The target is a phage head-tail adaptor, with the sequence: MGIGGNKSAVIQTAKVSKNKIGEPEKSYVDAVTSLKGWLDLLDGDSKHTTFNAKIQESTHIFLCDYVELQYKVEGKPDEKITPENSRMIIDGEIYEVKMYDDPMGMHEHLEIYLKYTGGR

The starting design is an 80-residue minibinder: RLPRPFKYRTKAGHRVIVSLRRDSDEYPFHLYGHLNVIVKDRIVRIPFEYLVEDDEDDDEEFLRAVDEEVDRALRKRGLI

Predicted complex (target, then binder):
Amino acid sequence: MGIGGNKSAVIQTAKVSKNKIGEPEKSYVDAVTSLKGWLDLLDGDSKHTTFNAKIQESTHIFLCDYVELQYKVEGKPDEKITPENSRMIIDGEIYEVKMYDDPMGMHEHLEIYLKYTGGR
Amino acid sequence: RLPRPFKYRTKAGHRVIVSLRRDSDEYPFHLYGHLNVIVKDRIVRIPFEYLVEDDEDDDEEFLRAVDEEVDRALRKRGLI
């Protein structure tokens, strides 16, 4: 039985391709949909977590059941979802992902550290 | 190999998601992080640390520490 959640999120990944003149072009596609989890504000208590600049930069944490952080790439093996190639949509708001944390690598749940700057 | 549970129900019945990391690969080390307690429609994140002195440390003692801290923290917050 999963941990449930007070929010439903979508993880989107950036697809980088070249436009007609060879310049990089970026678009976002849904990679994980209907991801239930608990969205909460970070209170700044970094003393009881591994010190990490990404965590210090974060405004929110999202706790959810473990999901594979991979997305489909046409004609290629699945690629890994990373903070740098993804973002999260929660209640229609865009959050920057600072870190995907799988505590101790046990695949039990994820702690996703997010930064929200008011819709930028 | 980690002997501590990740999903745990306290003796009082609270569901807890244990999010701890070690500060060293060698004994003694601390487990650092949070106990994430599900209370009604929200999660309560309780800072927690625990010293593991050697490979003979008792899991029962660890779980007692978790039980006690969850109860203490929830009472302090007026949630029980």

The site spans several target strands, which carry hydrophobic W38, I61 and L63 alongside polar D40, D65, D101, H109 and E111. Target loops contribute I3, near the N terminus, and a greasy stretch of P103, M104 and M106. At the outset, binder K7 and R21 form salt bridges with target D65 and D101, binder S19 hydrogen-bonds to target H109 and E111, and binder I38 and I43 rest on target W38.

All structures and binding effects here are computed and would need confirming by experiment. Each step is compared with the incumbent, the best design so far.

## Step 1: I43L

Introduced into the binder, I43L leaves predicted affinity about the same. On binder strand 5, isoleucine lies against target W38; leucine keeps that contact and also reaches target L63. The extra contact brings no evident gain, and the substitution is not kept.

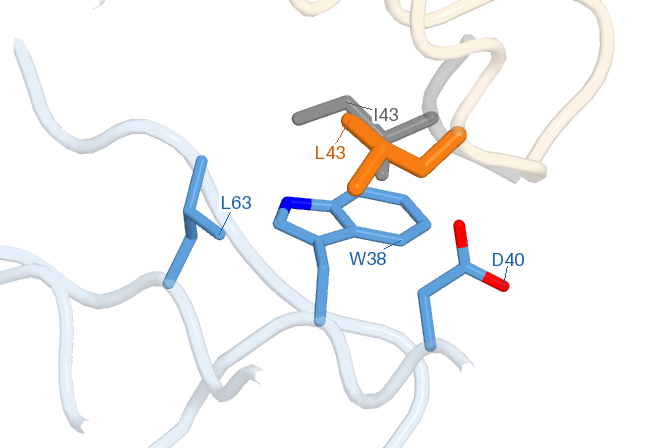
I43L, with the old side chain in gray, the new one in orange and target W38, D40 and L63 in blue. In every panel, a dashed line is a polar contact in that particular model; the text follows the consensus of the predictions, so the two can differ.

## Step 2: R4L

The R4L variant's affinity is estimated to be close to the incumbent's. This loop arginine has no stable partner, and leucine only grazes target M104 and M106. Binder P5 gains contacts with target P103 and H109, to little effect, so the starting design stays.

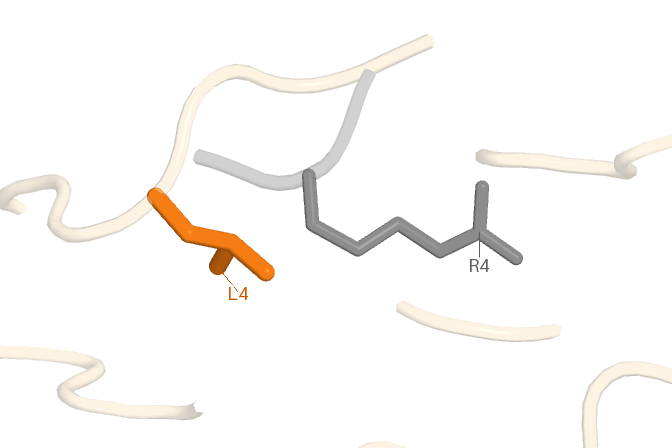
R4L, with the old binder laid onto the new pose and no target residue near enough to draw.

## Step 3: F6M and L20Y

Checked in silico, F6M with L20Y looks like a large upgrade. In a binder loop, F6 touches target M106 and E108; flexible methionine adds target P103 and H109. On binder strand 2, L20 hardly reaches target M104, whereas tyrosine settles against it, a commonly favorable pairing of aromatic ring and methionine. This step cannot divide the credit, and both substitutions enter the new incumbent.

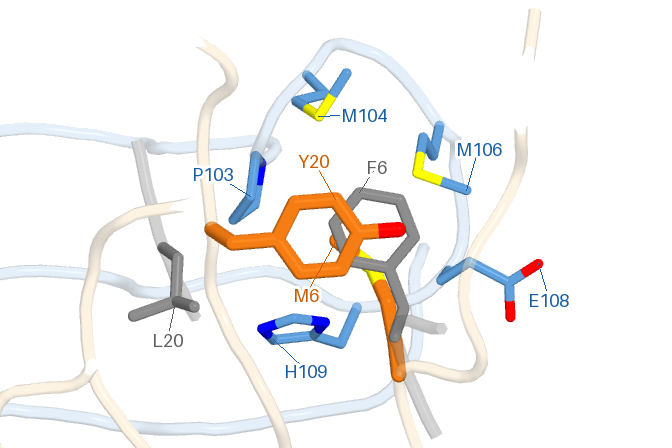
F6M and L20Y with target P103, M104, M106, E108 and H109.

## Step 4: R21E

Here R21E is examined. Predicted binding is essentially unaffected. The charge reversal on strand 2 removes the salt bridge to target D101 and leaves glutamate brushing target M104. A new hydrogen bond from binder H34 to target E111 may compensate, or the bridge may be worth little. The incumbent keeps R21.

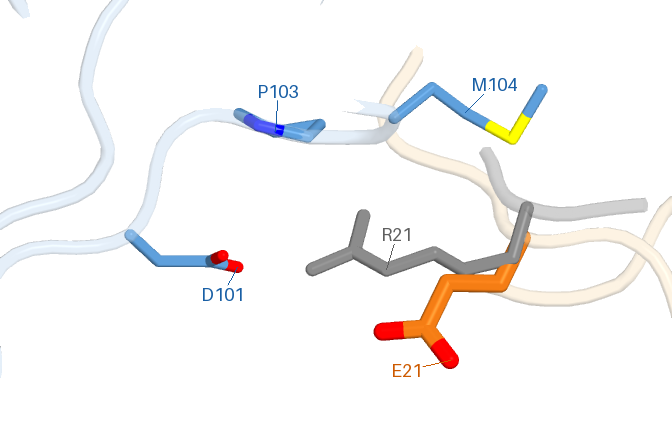
R21E with target D101, P103 and M104.

## Step 5: I38W

Introduced into binder strand 4, I38W severely compromises predicted affinity. Like isoleucine, the tryptophan meets target W38, but it also extends to target I3. Binder K7 loses its packing on that residue, binder R15 moves its hydrogen bond from the backbone of target I3 to G2, and binder M6 leaves target H109. The bulky ring appears to disturb its surroundings and is discarded.

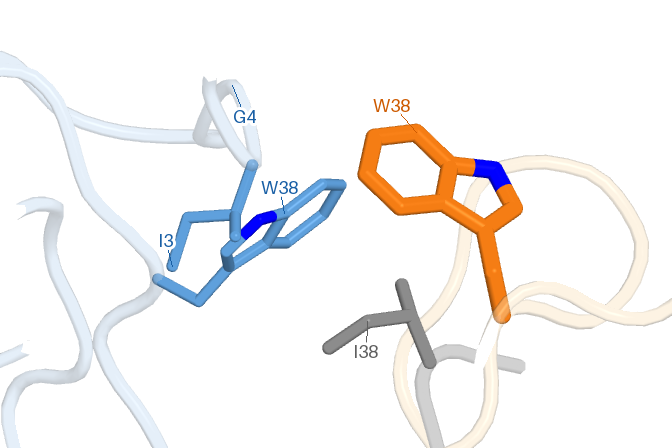
Binder I38W with target I3, G4 and W38.

## Step 6: D41L

The D41L variant's affinity is estimated to be far below the incumbent's. Binder D41 lies in a loop and hydrogen-bonds through its backbone to target N6. The variant cannot be placed reliably on the target, so its contacts are unknown. Aspartate often suits tight turns and may support this loop's shape; it is retained.

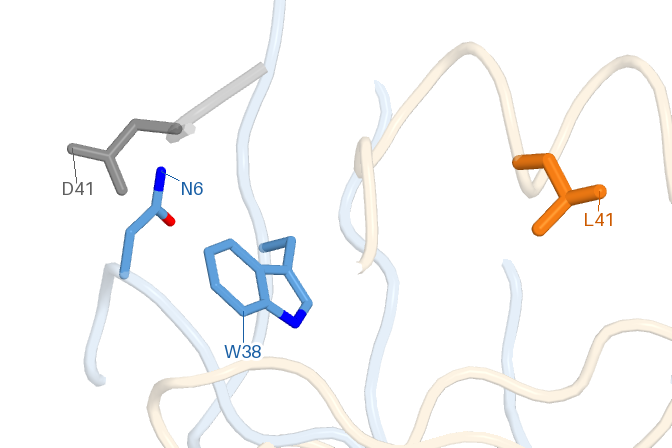
D41L, with the variant laid onto the earlier design's pose, beside target N6 and W38.

## Step 7: S19L

Checked in silico, S19L looks like a downgrade. On strand 2, serine's hydrogen bonds to target H109 and E111 give way to nonpolar contacts with target I3, L63 and H109. The binder shifts, and its M6 separates from target P103, M106 and E108. A small hydroxyl seems to fit this polar spot better than a larger hydrocarbon, and serine stays.

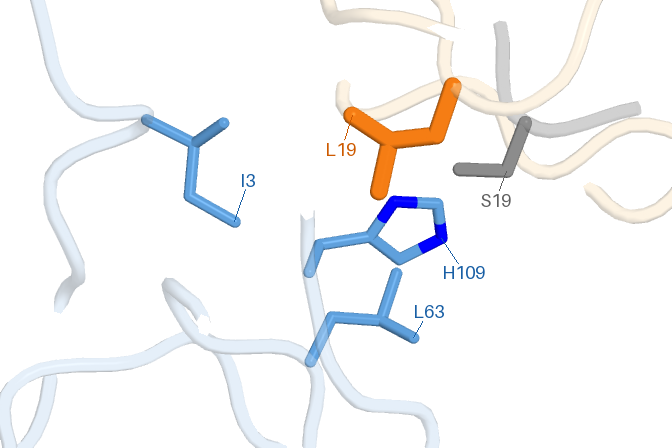
S19L, with the old binder laid onto the new pose, beside target I3, L63 and H109.

## Step 8: D41K and R45P

Here D41K and R45P are examined together. Modelled binding is greatly diminished. Lysine loses the loop's backbone hydrogen bond to target N6. On strand 5, binder R45 lies against target L42, pairs with target E111 and hydrogen-bonds to target Y113, while proline merely skims target D43 and S46. Proline also lacks the amide hydrogen used in strand pairing. Either substitution could be responsible, and neither is kept.

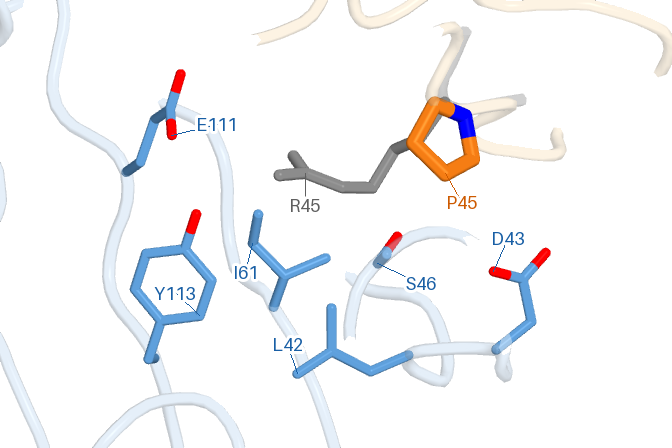
R45P with target L42, D43, S46, I61, E111 and Y113.

## Step 9: I38L and I43L

Introduced together, I38L and I43L lower predicted affinity. Both leucines preserve the earlier packing, the first on target W38 and the second on target W38, D40 and L63. However, target D40 loses its hydrogen bond with the binder backbone at 43 and its salt bridge with binder R42. Beta-branched isoleucine may hold these strands in position better, though the two effects are not separated. Both isoleucines remain.

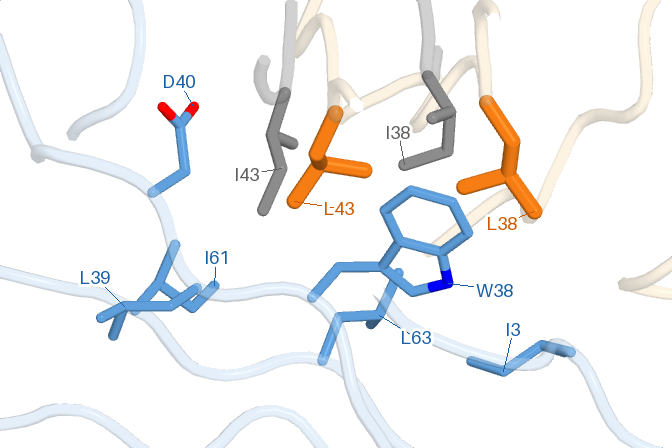
Binder I38L and I43L with target I3, W38, L39, D40, I61 and L63.

## Step 10: I38Y

The I38Y variant's affinity is estimated to be lower than the incumbent's. Tyrosine keeps the contact with target W38 and adds packing and a hydrogen bond at target I3. Meanwhile binder R15 loses both its interactions with that residue, and binder D41 its bond to target N6. As with tryptophan, a ring here seems to displace useful contacts, and it is set aside.

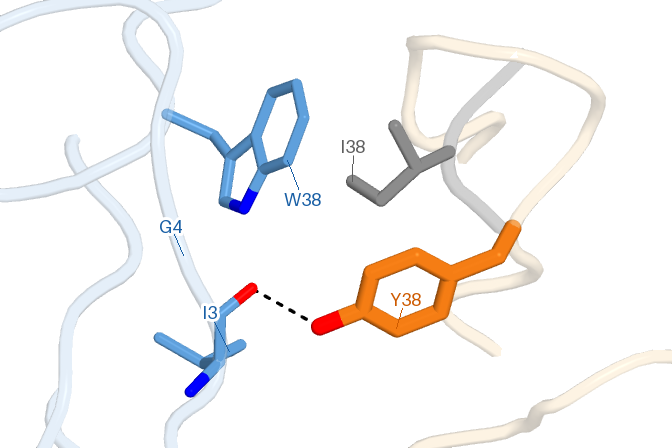
Binder I38Y with target I3, G4 and W38.

## Step 11: K7R

Checked in silico, K7R looks like an upgrade. On binder strand 1, both side chains touch target I3 and form a salt bridge with target D65, while lysine's contacts with target E108 are absent from this arginine model. The broad guanidinium group may engage the carboxylate better, but the contacts alone do not explain the gain. R7 joins the incumbent.

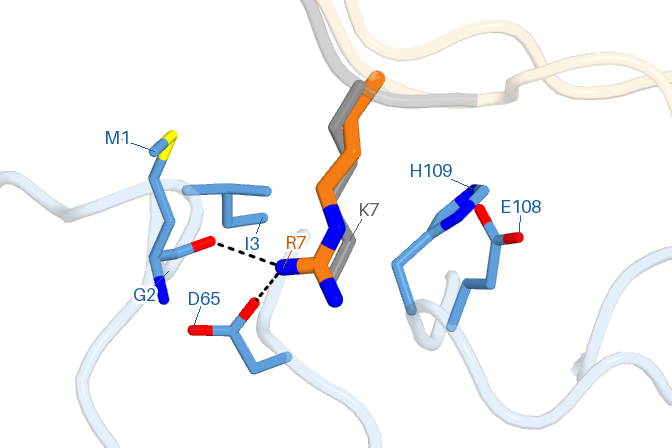
K7R with target M1, G2, I3, D65, E108 and H109.

## Step 12: R4L

Here R4L is examined again, in a binder now carrying M6, R7 and Y20. Predicted binding is enhanced, and L4 is carried forward. The loop arginine only brushes target M106 and leucine has no lasting contact, so no direct interaction accounts for the gain. The contrast with step 2 suggests that a substitution's value depends on the sequence around it.

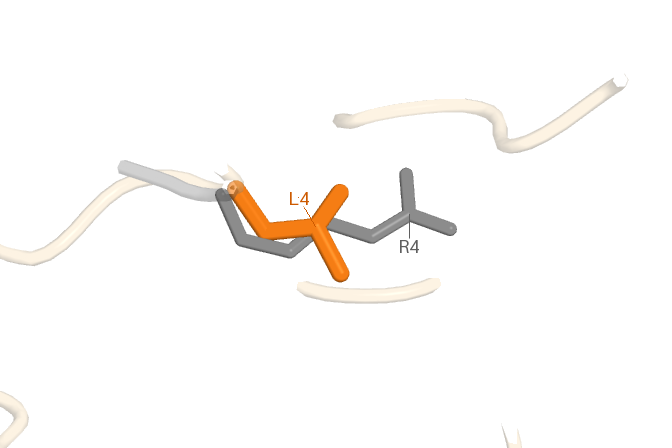
R4L, with no target residue close enough to draw.

## Step 13: D57E

Introduced into a binder loop, D57E sharply reduces predicted affinity. Neither acid makes a persistent contact with the target, so the interface offers no explanation. The extra methylene might disturb the binder's own conformation. Aspartate stays.

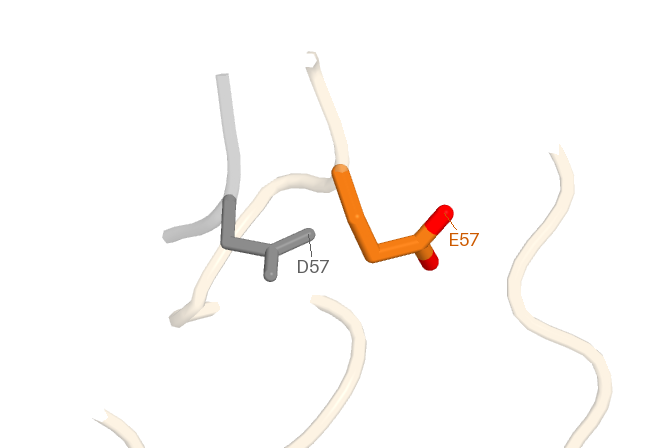
D57E, with no target residue within drawing range.

## Step 14: Y20L

The Y20L variant's affinity is estimated to be much lower than the incumbent's. Tyrosine's packing on target M104 dwindles to glancing contacts with target P103 and M104, and binder P3 and M6 also lose contacts on that loop. This reversal isolates one half of step 3 and shows that, in the present design, binder Y20 matters by itself. It is retained.

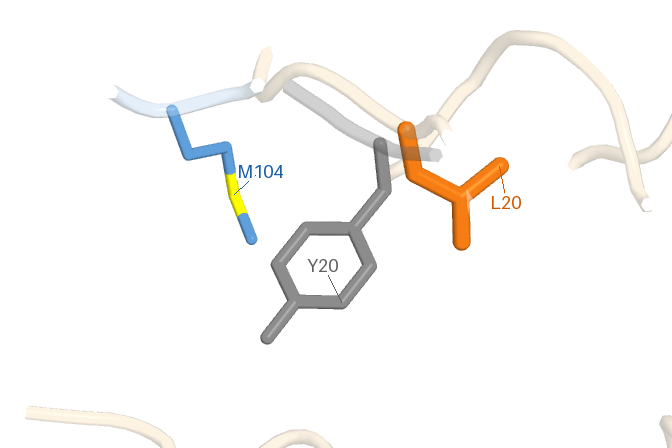
Y20L with target M104.

## Step 15: I17V

Checked in silico, I17V looks like a downgrade. On binder strand 2, valine still touches target I3 and H109 and even adds target L63, so no lost partner explains the result. With one carbon fewer, it may fill the space less snugly. The incumbent keeps I17.

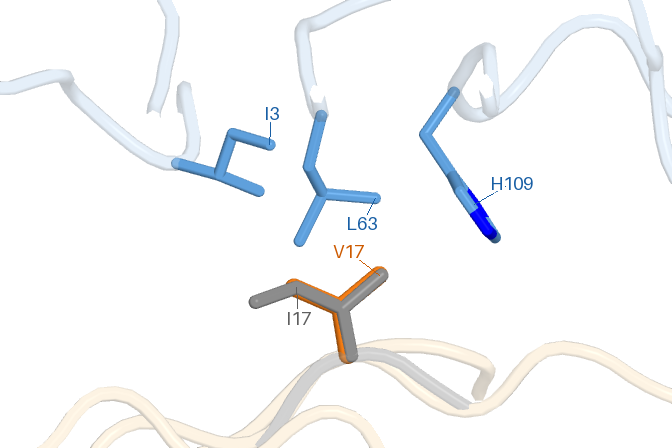
I17V with target I3, L63 and H109.

## Step 16: Y20R and R22D

Here Y20R and R22D are examined together. Computed binding is much weaker. Both strand 2 positions touch target M104 before and after, but binder P3 loses target M106, and binder M6 loses target P103 and M104. The same losses accompany Y20L, which points to the missing ring, although R22D may contribute. Neither is adopted.

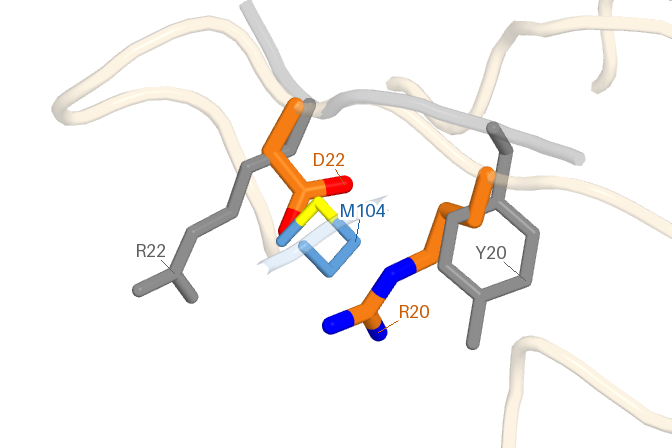
Y20R and R22D with target M104.

## Step 17: M6F and I43L

Introduced together, M6F and I43L strongly compromise predicted affinity. Phenylalanine touches the same target residues as methionine. Leucine retains target W38 but loses target L63 and D40, including the backbone hydrogen bond, and binder N36 loses its bond to target E111. I43L is neutral in step 1, but in a different background, so neither substitution can be singled out. The incumbent stands.

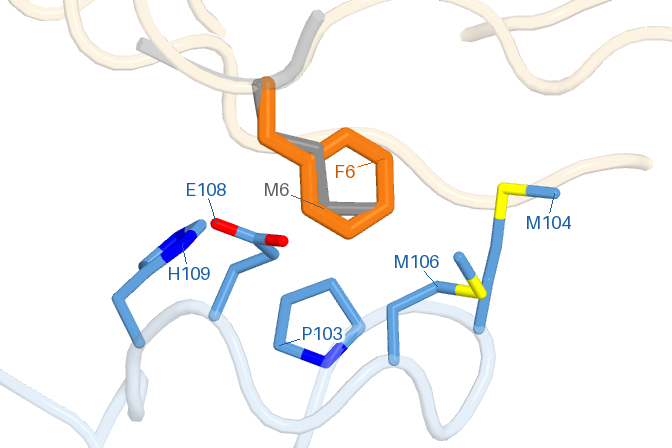
M6F with target P103, M104, M106, E108 and H109.

## What the target asks of a binder

The best design carries R4L, F6M, K7R and L20Y. It is predicted to bind far better than the start, with a confidently modelled interface.

Its sequence is: RLPLPMRYRTKAGHRVIVSYRRDSDEYPFHLYGHLNVIVKDRIVRIPFEYLVEDDEDDDEEFLRAVDEEVDRALRKRGLI

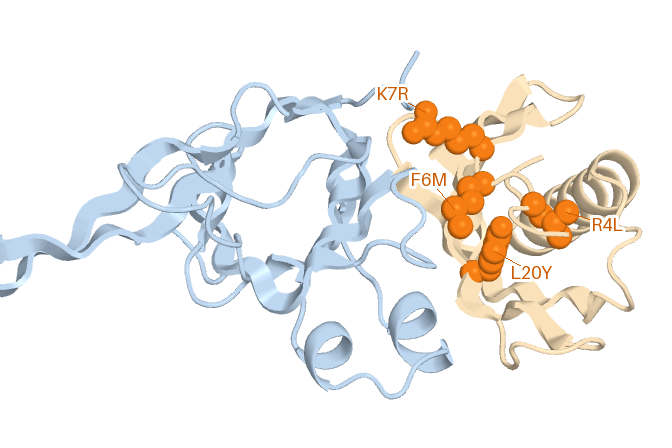
The final complex, with the target in pale blue, the binder in pale orange and side chains that differ from the start as orange spheres.

The predictions favor close packing around target P103, M104 and M106, supplied by tyrosine at binder position 20 and by methionine at 6, although the latter is never tested alone. Target I3 and H109 suit a full-sized isoleucine at binder 17. Target W38 is best served by isoleucines at binder 38 and 43.

The acidic part of the site favors cations and hydrogen-bond donors. Binder R7 pairs with target D65 and, in the final model, E108; binder R42 pairs with target D40; and binder S19, H34, N36 and R45 converge on target E111. The bridge from binder R21 to target D101 appears dispensable.

In the binder, the predictions disfavor large rings at 38, leucine at 19, 20 or 41, valine at 17, and proline at 45 combined with lysine at 41. They also prefer L4 and D57, for reasons the contacts do not reveal. Extra contacts at one position are a poor guide, since several variants gain them while losing established interactions elsewhere.